# Shaping a nanobody against a bacterial glutaredoxin domain

How does a binder grip a surface where oily and charged groups sit side by side? This site, on a bacterial glutaredoxin domain-containing protein, sets a leucine-bearing helix beside loops carrying lysine and glutamate. Covering hydrocarbon is generally favorable, but a polar group that loses its water needs a new partner.

Target sequence: MIKLKIYGSKNCKVCEKIKKSLENLKRKDVEYKEIENLSKEDLKELKEILKEKKEAELPLVVEGDQVCELITSEDVILAKCGNKIRVIYEKDYNEAIEVLRFFLK

Starting nanobody: QVQLVESGGGLVQAEGSLRLSCLVSGDVEDVRSIGWYRQAPGKQREFVARIFLDVLKSYADSVRGRFTISKDNSKKTLYLQMGSLQPEDTAVYYCRLEASRVYWGQGTQVTVSS

Modelled complex:
């Protein structure tokens, strides 16, 4: 089963917003990891994911070995992983739909 | 011996730009991150920008959108392009490299006049 992994940093406000949102949801299909606290196994995995990238920014969202595009608004956090959209957080269902319609065009 | 040498600091007017450089001399294995910190008079040293694992960039909120971190591995040089500078950006800017140990440069002064 493929999980979303989100890499963040303690020095990143957007990352902290995501971390806080995920703590309230207790999702088993999304992991949040801080780059300051990565295990040796986490470091190996992250190096492999980044192997062919020239640059990327935090927060980094990954599904399997695919880097996803993060789409955020006040009340919605989405990940676009190739052609698939994953909802990480939504406070308001209608807001999430409007964000999807706006950014997917 | 590993040394970090910053350069490119100076006096600039508000809304101006500067580019800082950090030359890494010596051989360093297993570099985890390299980045920039700054310290204004009377304040604690604070994070500015960092590149983790050669790829993963992050910025302090106060500089996001105005500063760009980059590096050139062939020249062993880290850069900080600073745009839209404000008086609040006045500080000594330090290069920091994290590997098996943490290395700091000596700093370069950036002064932004109003």
């Amino acid at each position: 089963m493929i999980k979303l992994k989100i890499y963040g940093s303690k020095n990143c406000k957007v990352c902290e917003k995501i971390k806080k949102s995920l703590e309230n949801l207790k999702r088993k299909d999304v992991e949040y990891k801080e780059i300051e606290n990565l295990s040796k196994e986490d470091l190996k995995e992250l190096k492999e994911i980044l192997k062919e990238k020239k640059e990327a920014e935090l927060p980094l969202v990954v599904e399997g070995d695919q880097v996803c595009e993060l789409i955020t608004s006040e009340d919605v956090i989405l990940a676009k992983c190739g052609n698939k959209i994953r909802v990480i957080y939504e406070k308001d269902y209608n807001e999430a739909i409007e964000v999807l319609r706006f950014f997917l065009k | 011996q590993v040394q970090l040498v910053e350069s490119g600091g100076g006096l600039v007017q508000a809304e101006g730009s500067l580019r800082l450089s950090c030359l890494v001399s010596g051989d360093v294995e297993d570099v985890r991150s390299i980045g920039w910190y700054r310290q204004a008079p009377g304040k604690q040293r604070e994070f500015v920008a960092r590149i983790f694992l050669d790829v993963l960039k992050s910025y302090a909120d106060s500089v996001r959108g105005r500063f760009t971190i980059s590096k050139d591995n062939s020249k062993k040089t880290l850069y900080l392009q600073m745009g839209s500078l404000q008086p609040e950006d006045t500080a000594v800017y330090y290069c920091r490299l994290e590997a098996s140990r943490v290395y700091w440069g000596q700093g370069t002064q950036v002064t932004v006049s109003s």

Every structure and outcome here is a prediction, with no binding experiment behind it. Residues are numbered sequentially along each chain, not by an antibody scheme. Mutations are always in the binder, and each step is compared with the parent, the best design so far.

## The binding loops and the edges of the site

Problem: Step 1 combines Arg32→Tyr in CDR1, Ser58→Asp in CDR2 and Ser100→Gly in CDR3. Arg32 grazes target Ile35 and Leu43, Ser58 rests on target Leu58, and Ser100 has no lasting contact. Is the predicted effect on affinity enhancing, neutral or detrimental?

Solution: Enhancing, and this becomes the parent. Tyr32 hydrogen-bonds to the backbone of target Ile35 and lies against Leu43. Asp58 hydrogen-bonds to target Ser9, which binder Arg50 releases, and binder Asp61 gains a bond to the backbone of target Lys13. These gains may outweigh placing Asp58 near the like-charged target Glu36, though no single mutation can be credited.

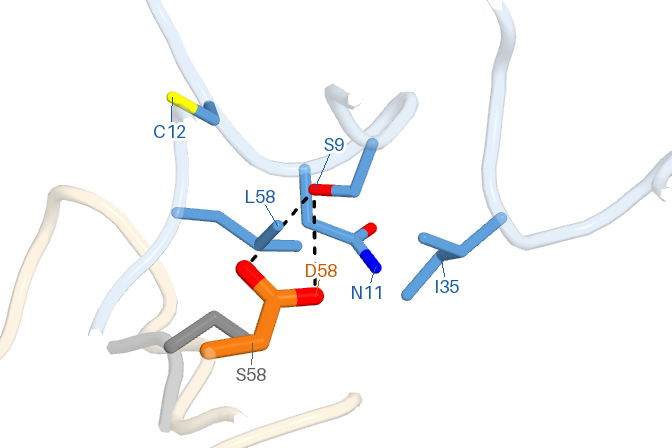
Ser58→Asp is shown with the old side chain gray, the new one orange, and target Ser9, Asn11, Cys12, Ile35 and Leu58 blue. Throughout, dashed lines are the polar contacts of just the one model drawn; the description keeps to bonds found in a majority of the models.

Problem: Step 2 makes Leu56→Lys, Asp58→Tyr and Tyr59→Lys in CDR2. Leu56 nestles among target Leu50, Ala56, Glu57, Leu58 and Leu60, Asp58 bonds to target Ser9, and Tyr59 brushes target Asn11 and Glu57. What happens to the modelled strength of the complex?

Solution: It weakens greatly, and no reliable binding arrangement emerges. Putting a charged lysine among leucines is a plausible cause, but the other mutations may contribute.

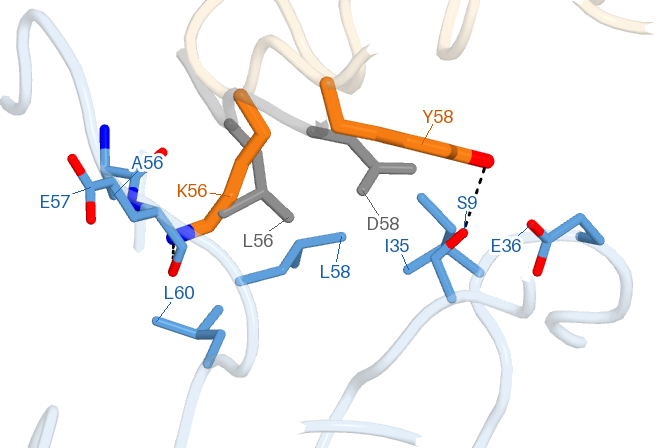
Leu56→Lys and Asp58→Tyr are shown with target Ser9, Glu36, Leu58 and Leu60.

Problem: Step 3 tries Tyr59→Asp alone, replacing the ring that skims target Asn11 and Glu57. Might this variant be expected to bind more poorly?

Solution: Yes, poorer binding is expected. Asp59 keeps only a faint contact with target Asn11. Repulsion from target Glu57 may be responsible, although such sparse contacts settle little.

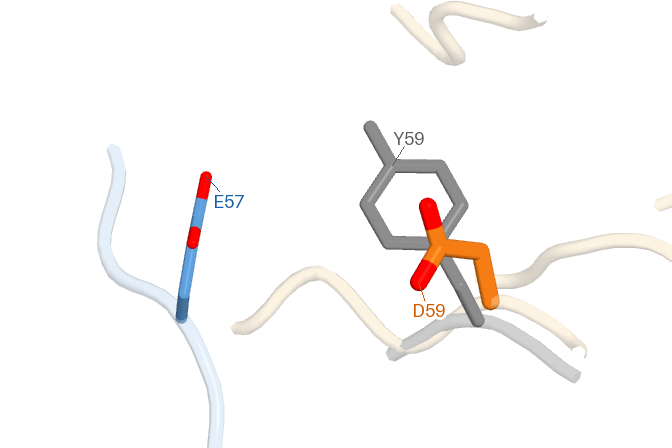
Tyr59→Asp is shown beside target Glu57.

Problem: Step 4 combines Phe52→Gly, Leu53→Phe and Tyr59→Gln in CDR2. Phe52 covers target Ile35, Leu38 and Leu43, Leu53 meets the target helix at Leu43, Leu46, Lys47 and Leu50, and Tyr59 is peripheral. Would you expect the variant to keep, gain or lose binding?

Solution: It is predicted to lose a great deal, and cannot be placed confidently on the target. Glycine probably leaves a hydrophobic gap, while a ring at 53 may crowd the helix.

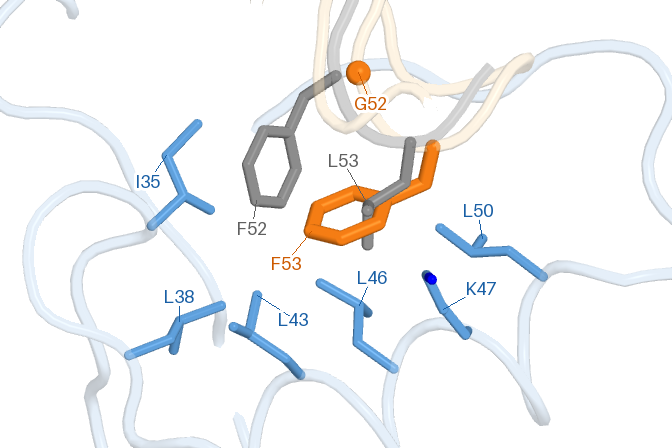
Leu53→Phe and Phe52→Gly are shown with target Ile35, Leu38, Leu43, Leu46, Lys47 and Leu50.

Problem: Step 5 restores a starting residue with Gly100→Ser, at a CDR3 position without a steady partner. Is predicted binding lost?

Solution: No, it is preserved, and the parent keeps Gly100. Serine finds no partner either, so the gain in step 1 probably comes from position 32, position 58 or both.

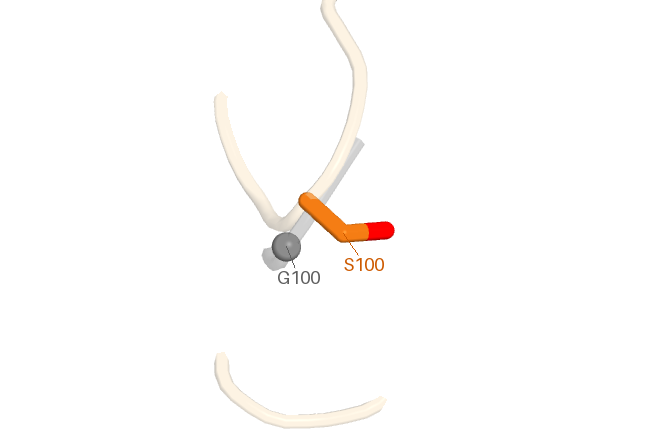
Gly100→Ser is shown with no target residue close enough to draw.

Problem: Step 6 pairs Lys57→Ile in CDR2 with Gly100→Arg at that unengaged position. Lys57 forms a salt bridge with target Glu55 and backbone hydrogen bonds with target Ala56 and Leu58. In your opinion, does predicted affinity go up or down?

Solution: Neither direction, it seems, and the parent stands. Ile57 loses the salt bridge but still leans on target Glu55 and keeps both backbone bonds, while Arg100 engages nothing steadily. The backbone at 57 may matter more than the charge.

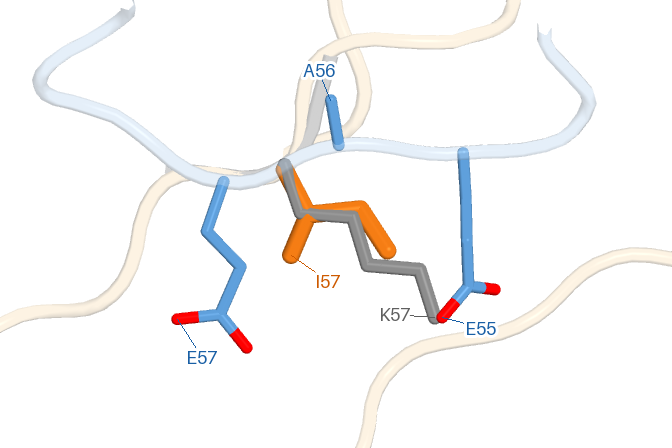
Lys57→Ile is shown with target Glu55, Ala56 and Glu57.

## Around the target's leucines

Problem: Step 7 makes Arg50→Trp, Leu56→Asn and Asp58→Ser in CDR2. Arg50 forms a salt bridge with target Glu36, Leu56 sits among target Leu50, Leu58 and Leu60, and Asp58 bonds to target Ser9. How would you classify the computed effect: enhancing, neutral or detrimental?

Solution: Severely detrimental, leaving no trustworthy model of the complex. As in step 2, a polar residue at 56 is a suspect, though the bulky tryptophan could also interfere.

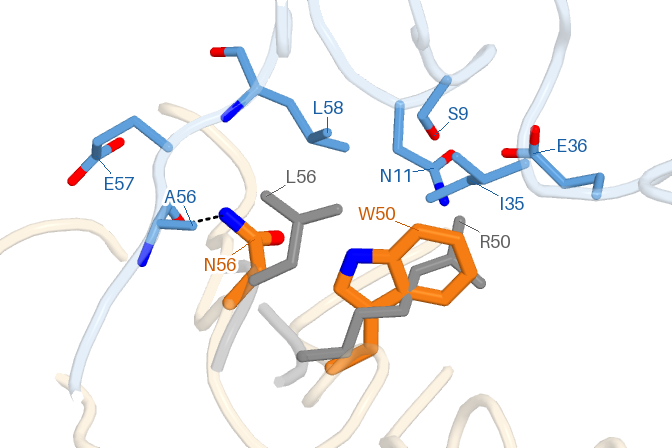
Leu56→Asn and Arg50→Trp are shown with target Ser9, Ile35, Glu36, Ala56 and Leu58.

Problem: Step 8 makes Tyr32→Leu in CDR1, where tyrosine bonds to the backbone of target Ile35 and touches Leu43. What does this do to the predicted strength of the complex?

Solution: It strengthens it, and Leu32 is carried forward. Leucine keeps the contact with target Leu43 and gives up the hydrogen bond. A smaller aliphatic group may fit more comfortably, but the contacts alone do not explain the gain.

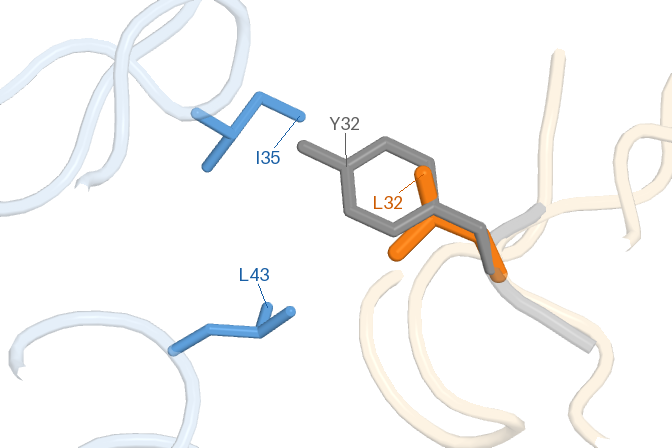
Tyr32→Leu is shown with target Ile35 and Leu43.

Problem: Step 9 pairs Leu56→Val with Lys57→Trp. In this parent, Leu56 reaches target Leu46, Leu50, Ala56, Leu58 and Leu60, while Lys57 holds target Glu55 and the neighboring backbone. Should we expect poorer binding?

Solution: Yes, predicted binding is poorer. Val56 reaches only target Ala56 and Leu58. Trp57 loses the salt bridge and the backbone bond to target Leu58, and binder Leu53 and Val55 also shed contacts. Valine may be too short, or tryptophan may disturb the backbone pairing.

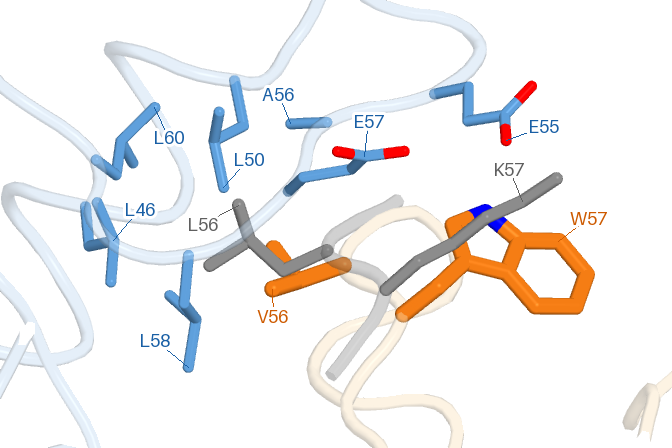
Leu56→Val and Lys57→Trp are shown with target Leu46, Leu50, Glu55, Leu58 and Leu60.

Problem: Step 10 combines Phe52→Ser, Asp54→Glu and Tyr59→Arg in CDR2. Phe52 lies on target Ile35, Leu38 and Leu43, Asp54 grazes target Lys54, and Tyr59 brushes target Asn11 and Glu57. Is modelled binding lost?

Solution: Yes, it declines sharply. Ser52 scarcely reaches target Ile35, and Glu54 has no stable contact. Arg59 gains a salt bridge with target Glu57, which apparently cannot make up for the missing aromatic packing.

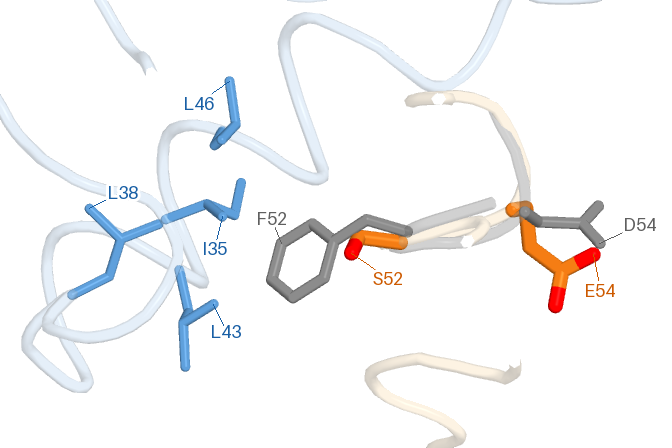
Phe52→Ser and Asp54→Glu are shown with target Ile35, Leu38, Leu43 and Leu46.

## The helix and its neighboring loops

Problem: Step 11 makes Arg50→Asp and Leu53→His. Arg50 touches target Ile35 and pairs with Glu36, while Leu53 lies along the target helix. Do you think these push predicted affinity up or down?

Solution: Far down, and the binder docks differently. Asp50 pairs with target Lys47, while His53 moves to the target loop and bonds to the backbone of target Leu50 and Lys53. Charge reversal near target Glu36 and the loss of an oily helix contact could each unsettle the original arrangement.

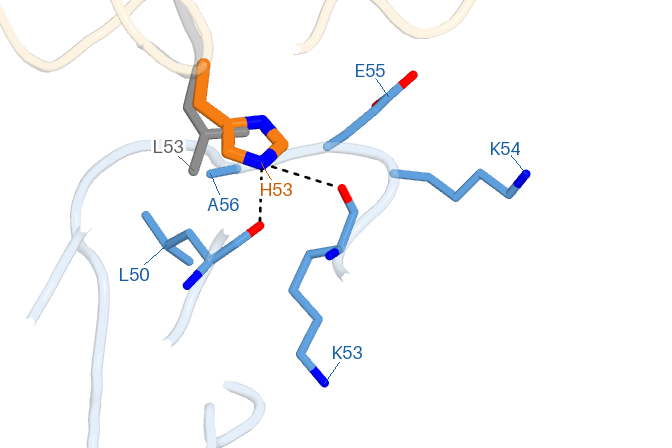
Leu53→His is shown with target Leu50, Lys53, Lys54, Glu55 and Ala56, with the old binder laid onto the new pose.

Problem: Step 12 tries Val55→Phe in CDR2. Valine touches target Leu50, Lys53 and Glu55, and its backbone bonds to that of target Ala56. Is the predicted effect enhancing, neutral or detrimental?

Solution: Strongly detrimental. Phe55 keeps the backbone bond and contacts target Leu50 and Lys54, but binder Leu56 slips off target Leu46. The ring is probably too large for this corner where helix meets loop.

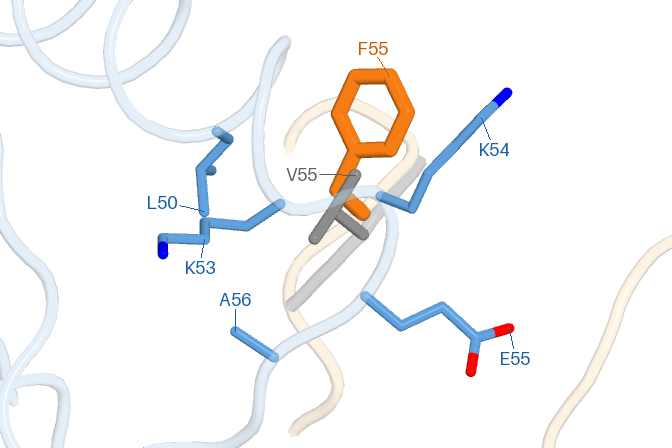
Val55→Phe is shown with target Leu50, Lys53, Lys54, Glu55 and Ala56.

Problem: Step 13 combines Val55→Ala, Asp58→Glu and Tyr59→Gln. Val55 occupies that same corner, Asp58 contacts target Ser9 and Leu58, and Tyr59 skims target Asn11 and Glu57. What happens to the computed strength of the complex?

Solution: It weakens. Glu58 and Gln59 reproduce their predecessors' contacts, but Ala55 loses target Lys53 and Glu55, and binder Leu56 loses target Leu46 and Leu50. Alanine may underfill the corner, though its effect is not isolated.

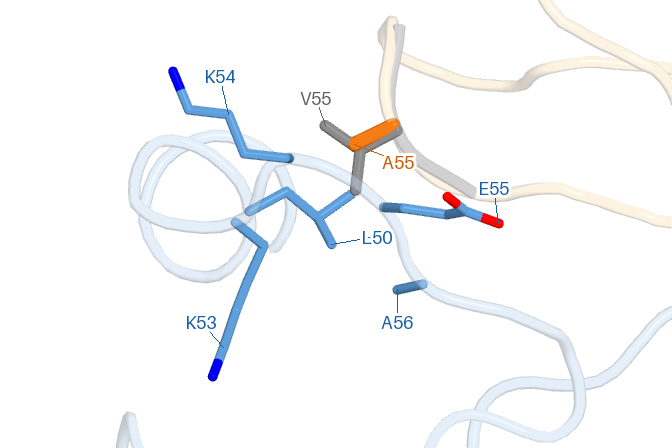
Val55→Ala is shown with target Leu50, Lys53, Lys54, Glu55 and Ala56.

Problem: Step 14 makes Phe52→Val and Leu53→Asn, replacing the pair that covers target Ile35, Leu38 and the helix face. Might this variant be expected to bind more poorly?

Solution: Yes, far poorer binding is expected. Val52 hardly meets target Ile35, and Asn53 trades broad packing for a hydrogen bond to the backbone of target Leu43. Binder Leu32, Val55 and Leu56 also lose contacts, suggesting that the loosening spreads.

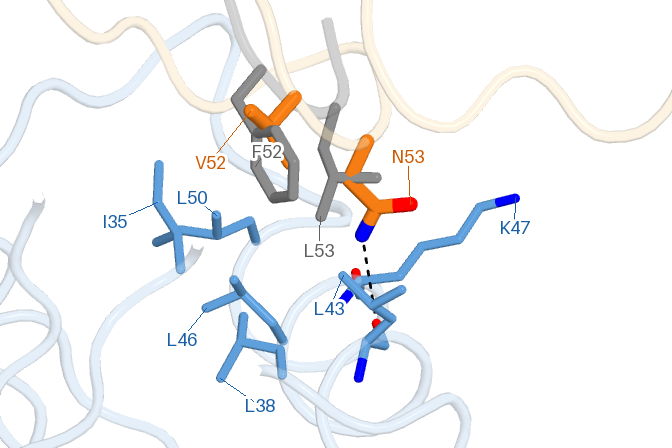
Leu53→Asn and Phe52→Val are shown with target Ile35, Leu38, Leu43, Leu46, Lys47 and Leu50.

Problem: Step 15 combines Leu32→Gly, Phe52→His and Leu53→Ser. All three parent residues touch target Leu43, with Phe52 extending to target Ile35 and Leu38, and Leu53 along the helix. Would you predict binding to be kept, gained or lost?

Solution: A large loss is predicted. Gly32 makes no steady contact, His52 touches only target Ile35 and bonds to its backbone, and Ser53 retains only target Leu43. Again, a hydrogen bond seems a poor exchange for hydrophobic coverage.

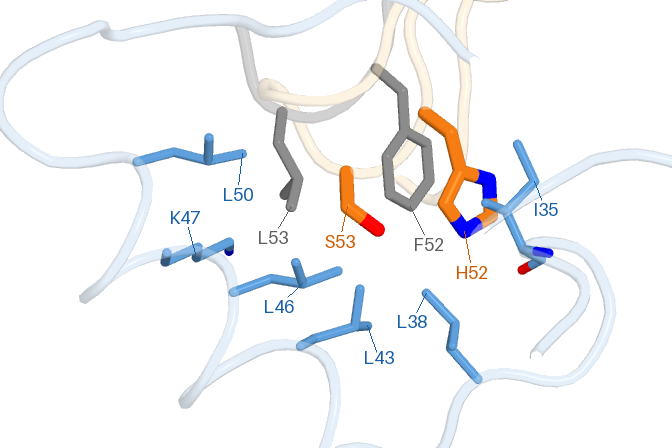
Phe52→His and Leu53→Ser are shown with target Ile35, Leu38, Leu43, Leu46, Lys47 and Leu50.

Problem: Step 16 pairs Arg50→Ile with Val55→Asn. Arg50 touches target Ile35 and forms the salt bridge with Glu36, while Val55 rests against target Leu50, Lys53 and Glu55. Is predicted binding lost?

Solution: No, it is gained, and both mutations are kept. Asn55 hydrogen-bonds to the backbone of target Leu50 and Lys53 while retaining the bond to Ala56. Ile50 has no steady contact. Binder Tyr37, in the framework, now bonds to target Asn11, Phe52 shifts from target Leu38 and Leu43 toward Ser9 and Glu36, and binder Leu32 leaves target Leu43. Asparagine plausibly satisfies exposed backbone at the helix end, but the two mutations' effects cannot be separated.

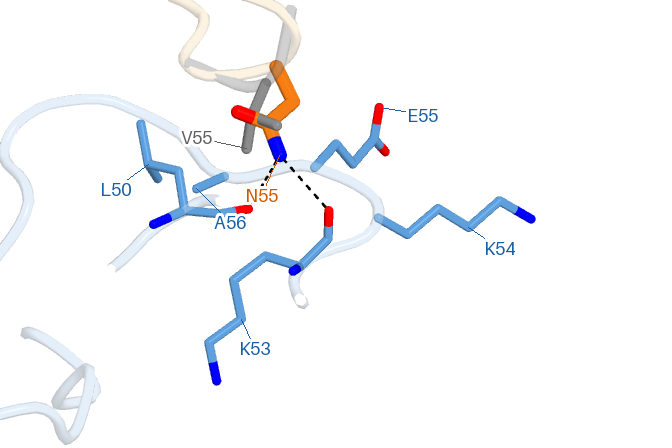
Val55→Asn is shown with target Leu50, Lys53, Lys54, Glu55 and Ala56.

## The whole interface

The best design comes from step 16 and differs from the start by Arg32→Leu, Arg50→Ile, Val55→Asn, Ser58→Asp and Ser100→Gly. It is predicted to bind far better than the starting nanobody, through a confidently modelled interface.

Final sequence: QVQLVESGGGLVQAEGSLRLSCLVSGDVEDVLSIGWYRQAPGKQREFVAIIFLDNLKDYADSVRGRFTISKDNSKKTLYLQMGSLQPEDTAVYYCRLEAGRVYWGQGTQVTVSS

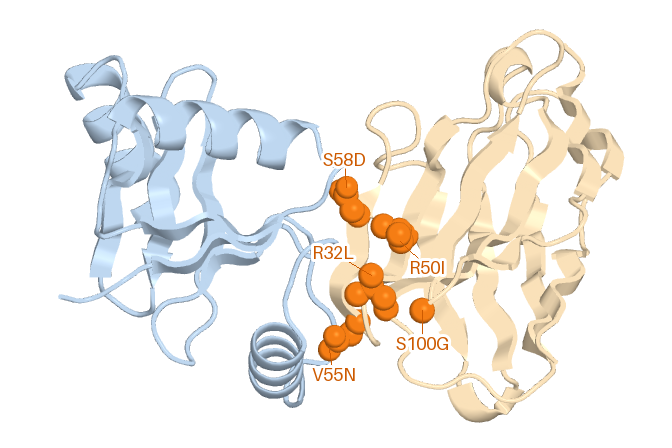
The final complex is shown with the target pale blue, the binder pale orange and side chains that differ from the start as orange spheres.

The predictions favor an interface carried by CDR2, with substantial hydrophobic side chains at three binder positions: Phe52 against target Ile35, Leu53 on the helix, and Leu56 among target Leu50, Leu58 and Leu60. Binder positions 55 and 57 pair with the target loop's backbone. A medium-sized residue suits 55, with hydrogen-bonding asparagine faring best in company with Ile50, while 57 accepts lysine or isoleucine.

Around this core, the predictions prefer leucine to tyrosine at binder position 32 and show little preference at 100. Framework Tyr37 and Phe47 meet target Asn11, and binder Arg64 pairs with target Glu57. Single mutations argue against phenylalanine at 55 and aspartate at 59. Combined mutations argue against small or polar replacements at 52, 53 and 56, even when the variant gains a hydrogen bond or salt bridge.